Scientist: A tryptophan sits in a loop of our target, a bacterial CENP-V/GFA domain-containing protein, and a 78-residue minibinder is modelled against that loop and a nearby helix.

The target is: MKLSGSCLCGKVQITIPDISQEITVCHCHMCQKFFGSPFLSLQELASDQFTLKGEESVHRYSSSPWAERGFCKNCGSSLFYHALEGGYFFPAGLFEKITGTITEEICYDNKPDFYQLNNNAKKFTEEEFLTHLFKE

The starting binder is: GSPVEVDLDELMAELEREINDLLRRRASLEEAAKLFIKFVRKFGKIGEKYPSKVDKKKARAYYADFLRKMKALRKALQ

Structure prediction before any mutation:
């Protein structure tokens, strides 16, 4: 299913021609600081699985040796997490007509107590998630 | 090498020793997963110690090599 999304001001536009609409929630501390909330992410996309217009309005912050995080330098909208040896993760909220649901929560041991997400998704601690990634 | 590269060279030498030990013992995938987690965390600590953009760029190639070695270890123990 084709998805179209943008930052708040519209200077950055993202088109995804086809993606599974399963949503993963990351509760890690970096995601909470960068997004101001848990990160409700679409599935990982390789660079050739989406189109981004307005790259000149994107600022990329090197958040760790293995990752960068992008935001719109005009309006401040958080745009993505980019695993440098992998792909891009976009917030579901940037996109119109999302029909998918939360199917997975990761770093659940880092989740603060002030919110709950009502779902039956699988919940993984950080160690459980990293173990799963290794075994794949 | 720069200070970050010295630390990363030492980290990779430690990784090689631990990988060779796991292969010699024909260790379980669970033991290899613990090694993976241990070193992901060690790379995180190096990122905290050397937060500059230049140092993070240098660390990137080392992290890629770490991932390749762990993939090879996983395949060898399957």
């Amino acid at each position: 299913m084709k998805l179209s999304g943008s930052c708040l001001c519209g200077k950055v536009q993202i088109t995804i021609p086809d993606i599974s609409q399963e949503i993963t929630v990351c509760h890690c501390h970096m995601c909470q600081k960068f997004f101001g909330s848990p990160f409700l992410s679409l599935q990982e996309l390789a660079s050739d699985q989406f189109t981004l217009k307005g790259e000149e309005s994107v600022h990329r912050y090197s958040s760790s040796p293995w990752a960068e995080r992008g935001f719109c330098k005009n309006c401040g909208s958080s745009l993505f997490y980019h695993a440098l040896e992998g792909g891009y993760f976009f917030p579901a909220g940037l996109f119109e007509k999302i029909t998918g649901t939360i199917t997975e929560e990761i770093c659940y041991d880092n989740k603060p107590d002030f919110y709950q997400l009502n779902n039956n998704a699988k919940k993984f601690t950080e160690e459980e998630f990293l173990t799963h990634l290794f075994k794949e | 090498g720069s200070p970050v590269e010295v630390d990363l060279d030492e980290l990779m030498a430690e990784l090689e020793r631990e990988i060779n030990d796991l292969l010699r013992r024909r260790a379980s995938l669970e033991e290899a997963a613990k090694l993976f987690i241990k070193f992901v965390r060690k790379f995180g600590k190096i990122g905290e110690k050397y937060p500059s953009k230049v140092d993070k760029k240098k660390a990137r190639a080392y992290y890629a090599d770490f991932l390749r070695k762990m993939k090879a270890l996983r395949k060898a123990l399957q």

Colleague: Every structure and binding effect we discuss is predicted by computation, not measured.

Scientist: Binder Y63, in helix 3, rests against that tryptophan, target W66. Does Y63F improve or worsen binding?

Colleague: It improves predicted binding and becomes the working design. F63 touches target P65 as well as W66, so this nonpolar patch may prefer a ring without a hydroxyl. Binder V40 replaces F43 against W66, and binder F36 loses target L130.

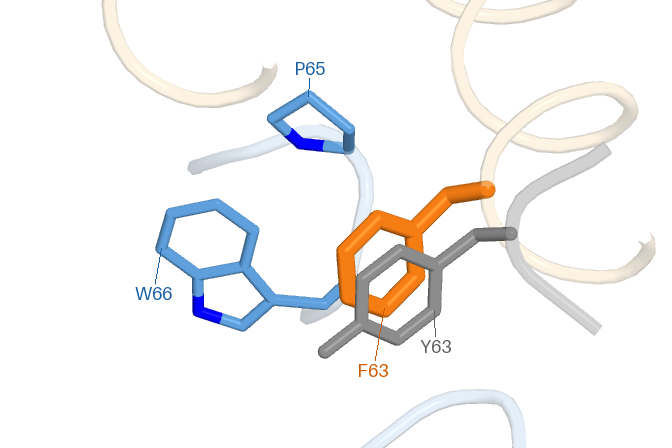
Y63F beside target P65 and W66, with the old side chain gray, the new one orange and target residues blue. Dashes in these pictures mark polar contacts in a single prediction; a bond that most other predictions lack is treated as absent in the text.

Scientist: Binder L29, in helix 2, grazes target F134 and K135. Does L29F bring stronger binding?

Colleague: No, predicted binding weakens. The ring settles against both residues, but binder E30 loses its salt bridge to K135 and binder A33 loses target T131. Those losses may outweigh the gain.

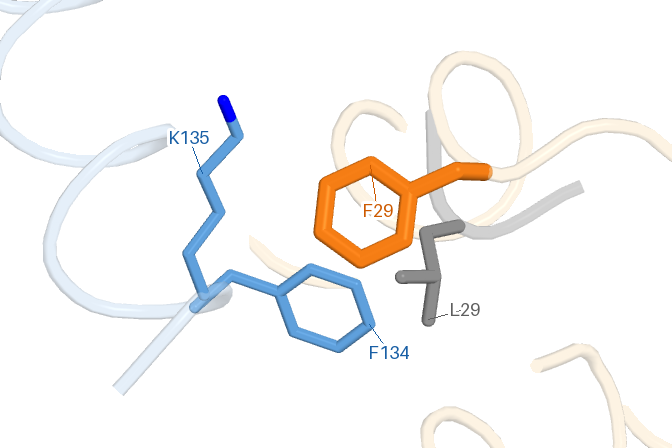
L29F with target F134 and K135.

Scientist: Binder F63 lies against target P65 and W66. How does predicted affinity change with F63L?

Colleague: It falls. Leucine keeps W66 but loses P65, suggesting that a broad ring spans the pair better.

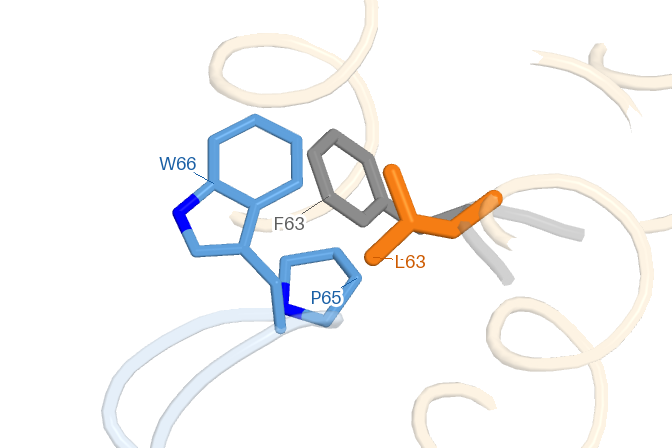
F63L with target P65 and W66.

Scientist: Binder D21, in helix 1, makes no lasting target contact. Does the D21E variant outperform the working design?

Colleague: No, predicted performance is on par, so D21 stays. Glutamate keeps the charge and also finds no stable partner, which probably explains the tie.

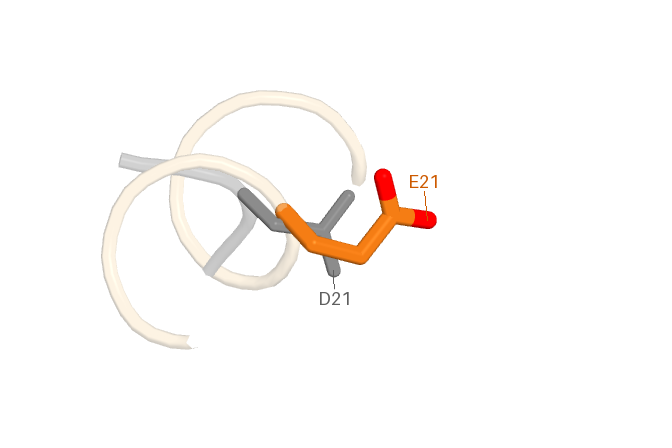
D21E, with no target residue near enough to draw.

Scientist: Binder A33, in helix 2, sits against target T131 and F134. Can you tell me whether A33Y improves or worsens binding?

Colleague: It greatly worsens predicted binding, and no reliable bound arrangement emerges. The likely cause is crowding, with a tyrosine too large for alanine's space against the target helix.

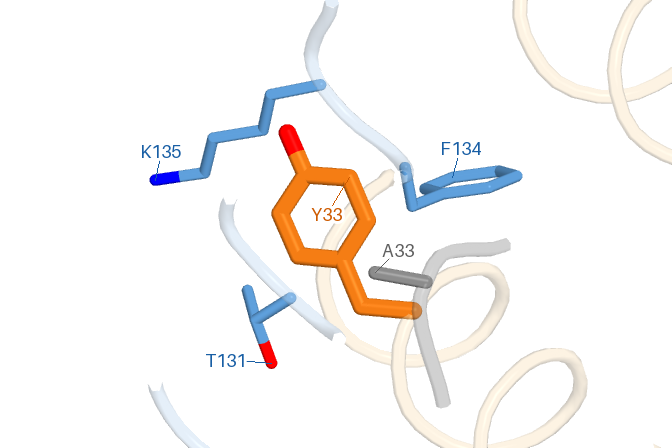
A33Y with target T131, F134 and K135.

Scientist: Binder R74, in helix 3, hydrogen-bonds to the backbone of target F134 and E136 and leans on F134 and K135. Does R74P strengthen binding?

Colleague: No, modelled binding weakens. Proline retains only the packing against F134. It cannot donate those hydrogen bonds, and it may also distort the helix.

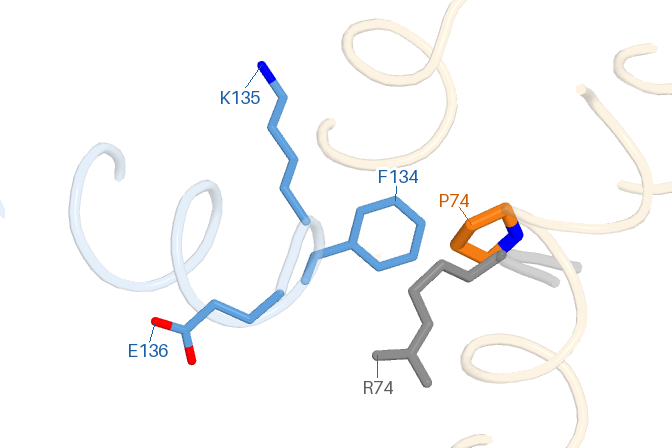
R74P with target F134, K135 and E136.

Scientist: What happens to predicted affinity if that same arginine is replaced through R74F?

Colleague: It falls sharply. The binder cannot be placed with confidence, so there are no dependable contacts to explain the size of the drop.

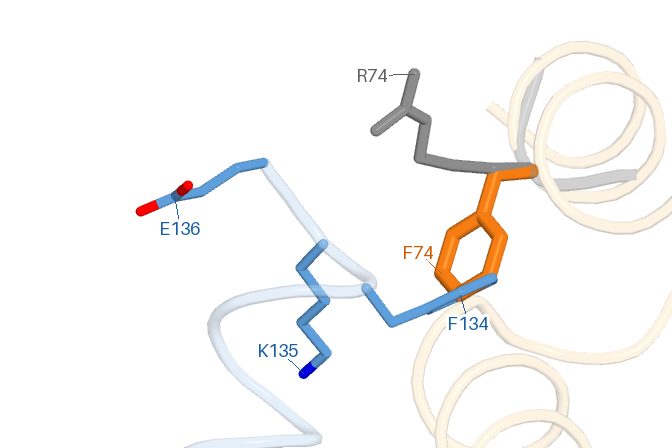
R74F laid onto the earlier design's pose, with target F134, K135 and E136.

Scientist: Binder V40, in helix 2, touches target W66. Is it fair to say V40R outperforms the working design?

Colleague: No, they are on par in the prediction, and V40 stays. Arginine keeps W66 and reaches target L130, while binder R41 loses its salt bridge to target E126. The changes may cancel.

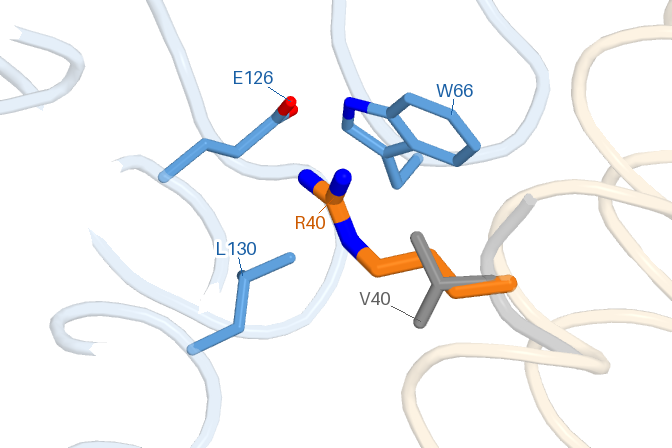
V40R with target W66, E126 and L130.

Scientist: Binder R60, in helix 3, rests on target L84. Does the R60Q replacement improve or worsen binding?

Colleague: It is predicted to improve it, and the replacement is carried forward. Glutamine keeps L84, adds target P65 and hydrogen-bonds to the backbone of target S64. Its shorter, neutral side chain seems to put an amide where the loop can use it.

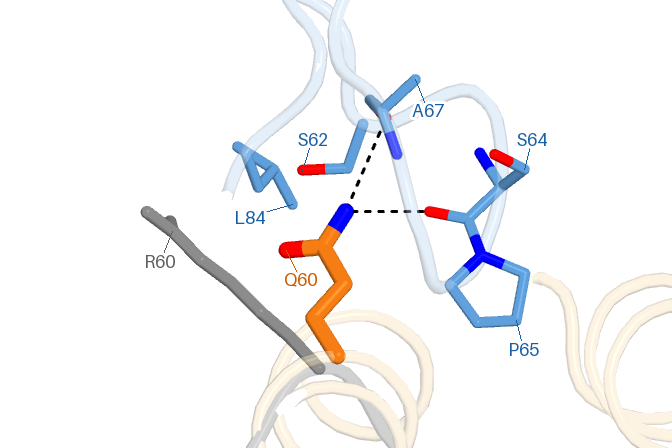
Binder R60Q with target S62, S64, P65, A67 and L84.

Scientist: Binder K53, also in helix 3, has no consistent target partner. Does K53Q give stronger binding?

Colleague: Yes, computed binding is stronger, and Q53 joins the working design. It touches target Y61 and S62 and hydrogen-bonds to the S62 backbone. Binder K56 gives up its own bond there and gains contact with target S63. The benefit probably comes from wider contact along this strand.

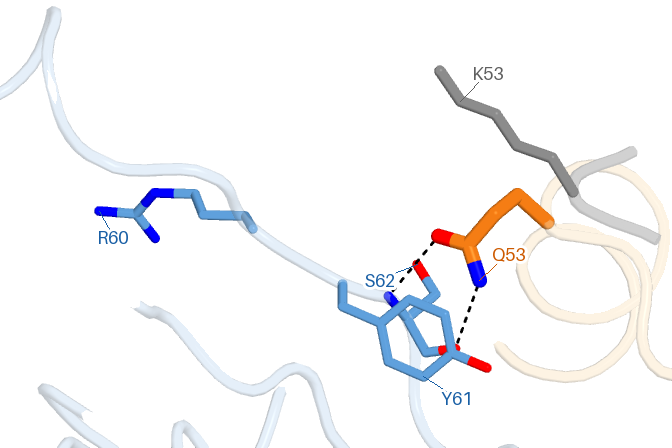
K53Q with target R60, Y61 and S62.

Scientist: Binder I37, in helix 2, nestles against target E127, L130 and T131. Describe the change in predicted affinity with I37N.

Colleague: It holds steady, so I37 remains. Asparagine hydrogen-bonds to T131 and the E127 backbone. Binder V40 gains target L130, while binder R41 loses its bridge to target E126. The new contacts may simply offset the lost ones.

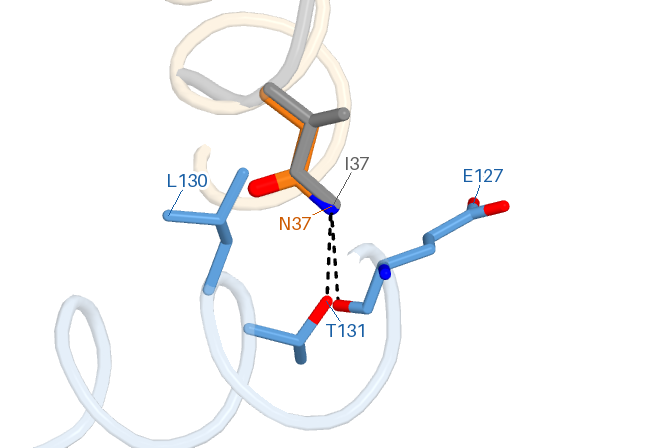
I37N with target E127, L130 and T131.

Scientist: Binder G47, in helix 2, just brushes target P65. Does the G47M variant beat the working design?

Colleague: No, it is predicted to underperform. Methionine presses against P65, binder K56 hydrogen-bonds to target Y61, and binder K57 meets target S62. These added contacts do not explain the decline.

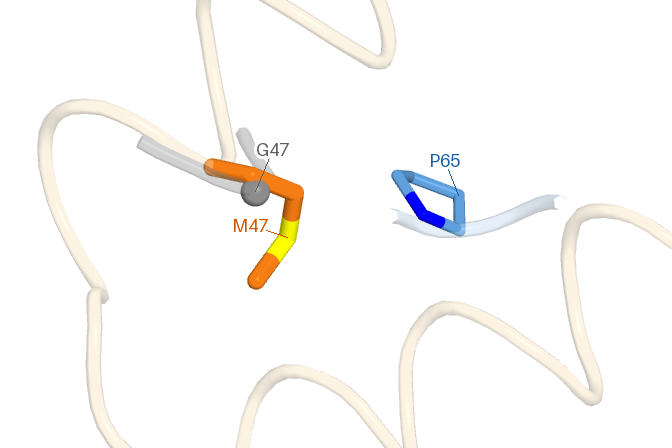
G47M with target P65.

Scientist: Binder R74 now hydrogen-bonds to the backbone of target F134 and lies along F134 and K135. Does R74K improve or worsen binding?

Colleague: Neither; the prediction looks neutral, and R74 stays. Lysine touches F134 and bonds to the backbone of target F134 and E136, so another long, positive side chain can apparently do similar work.

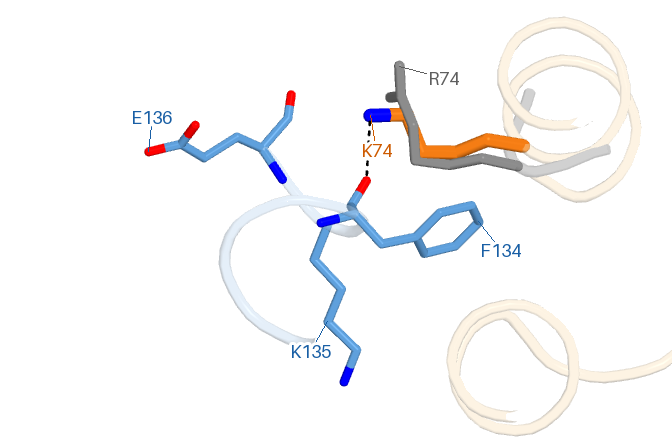
R74K with target F134, K135 and E136.

Scientist: Starting from those same arginine contacts, does R74Y bind more strongly?

Colleague: No, its predicted binding matches the working design, which is unchanged. Tyrosine lies against target F134 and K135 and hydrogen-bonds to the K135 backbone. A side-chain donor may be what arginine, lysine and tyrosine offer over phenylalanine and proline, although those last two variants come from an earlier working design.

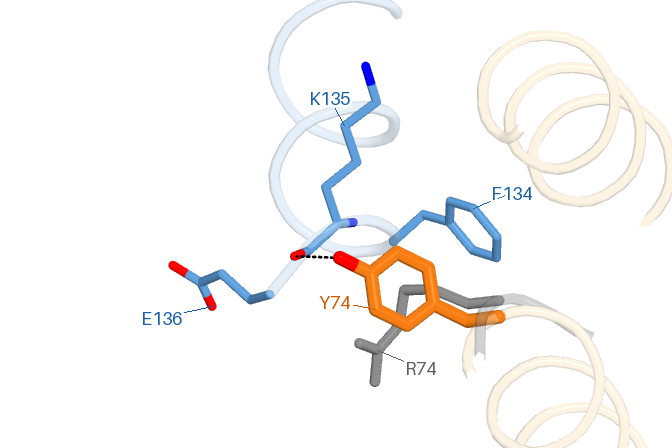
R74Y with target F134, K135 and E136.

Scientist: Binder E30, in helix 2, forms a salt bridge with target K135. What does E30D do to predicted affinity?

Colleague: It stays level, and E30 is kept. Aspartate preserves the bridge, presumably because the flexible lysine can reach either acid.

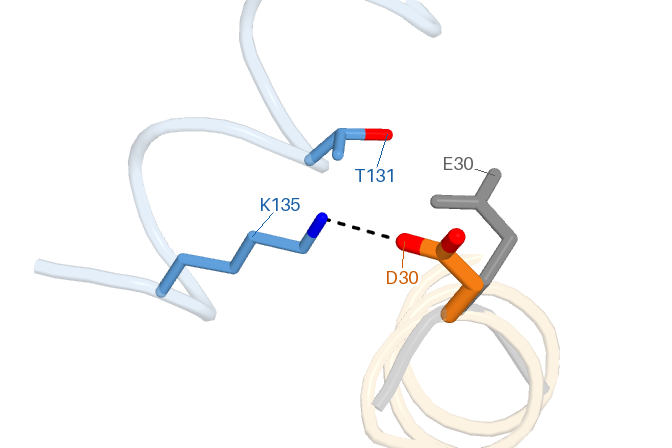
E30D with target T131 and K135.

Scientist: Binder Q60 now bonds to the backbone of target S64 and A67 and touches P65 and L84. Would you say Q60V outperforms the working design?

Colleague: No, it is predicted to underperform by a wide margin. Valine touches target L84 and E85 but loses P65 and both hydrogen bonds. Nearby contacts shift too: binder F43 moves from target P65 to W66, binder V40 loses W66, and binder Q53 loses target Y61. The amide probably helps hold the binder in register with the loop.

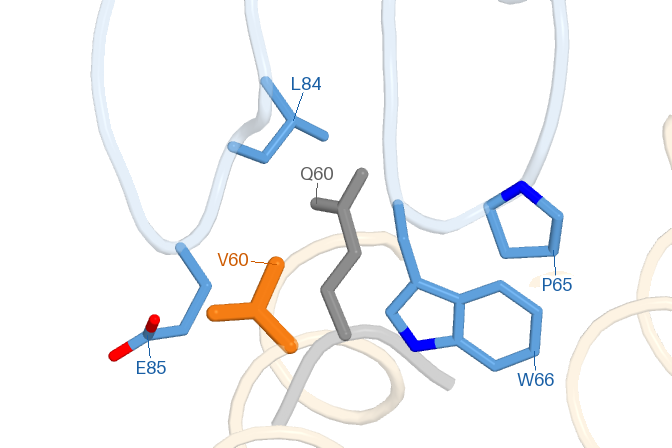
Q60V, with the old binder laid onto the new pose, beside target P65, W66, L84 and E85.

Scientist: Binder L29 now only skims target F134. Can you tell me whether L29Y improves or worsens binding to the target?

Colleague: Neither; it looks neutral in the prediction, so L29 stays. Tyrosine also makes only glancing contact with F134. Unlike phenylalanine here, it costs its neighbors no contacts, which may be why it is tolerated.

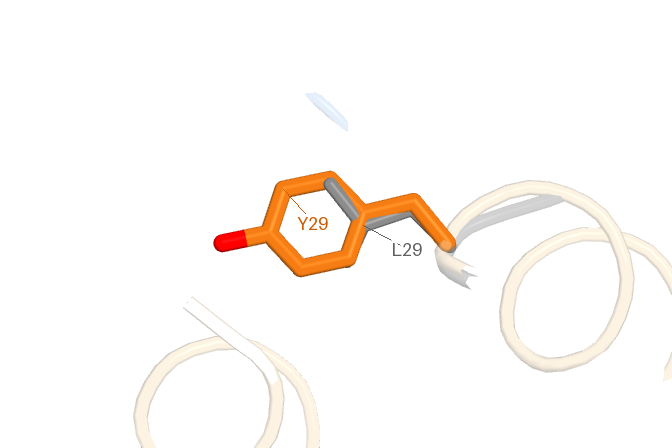
L29Y, with no target residue near enough to draw.

Scientist: Which design ranks best overall?

Colleague: The one combining Y63F, R60Q and K53Q. Its predicted binding is far better than the starting binder's, and its interface is modelled with confidence.

Its sequence is: GSPVEVDLDELMAELEREINDLLRRRASLEEAAKLFIKFVRKFGKIGEKYPSQVDKKKAQAYFADFLRKMKALRKALQ

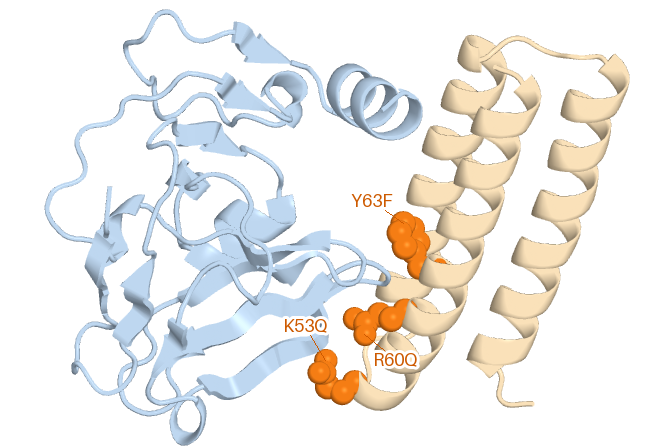
The final complex, with the target pale blue, the binder pale orange and the side chains changed by K53Q, R60Q and Y63F as orange spheres.

Scientist: So what does this target want from a binder?

Colleague: Along the target's strand and tryptophan loop, the predictions favor neutral amides and a nonpolar ring. Binder Q53 bonds to the backbone of target S62, and binder Q60 to that of S64 and A67. Binder F63 covers target P65 and W66, supported by binder V40, F43 and A59.

At the target helix, the favored design surrounds F134 with binder A32, A33, F36 and M70. Binder position 33 appears to need a small side chain, and position 74 one that can donate a hydrogen bond to the target backbone. Either acid serves at binder position 30, opposite target K135, and position 37 accepts isoleucine's packing or asparagine's hydrogen bonds.

In the binder, the predictions argue most strongly against tyrosine at 33, valine at 60 and phenylalanine at 74. They also disfavor proline at 74, leucine at 63, phenylalanine at 29 and methionine at 47, even though those last two side chains touch more of the target than the ones they replace.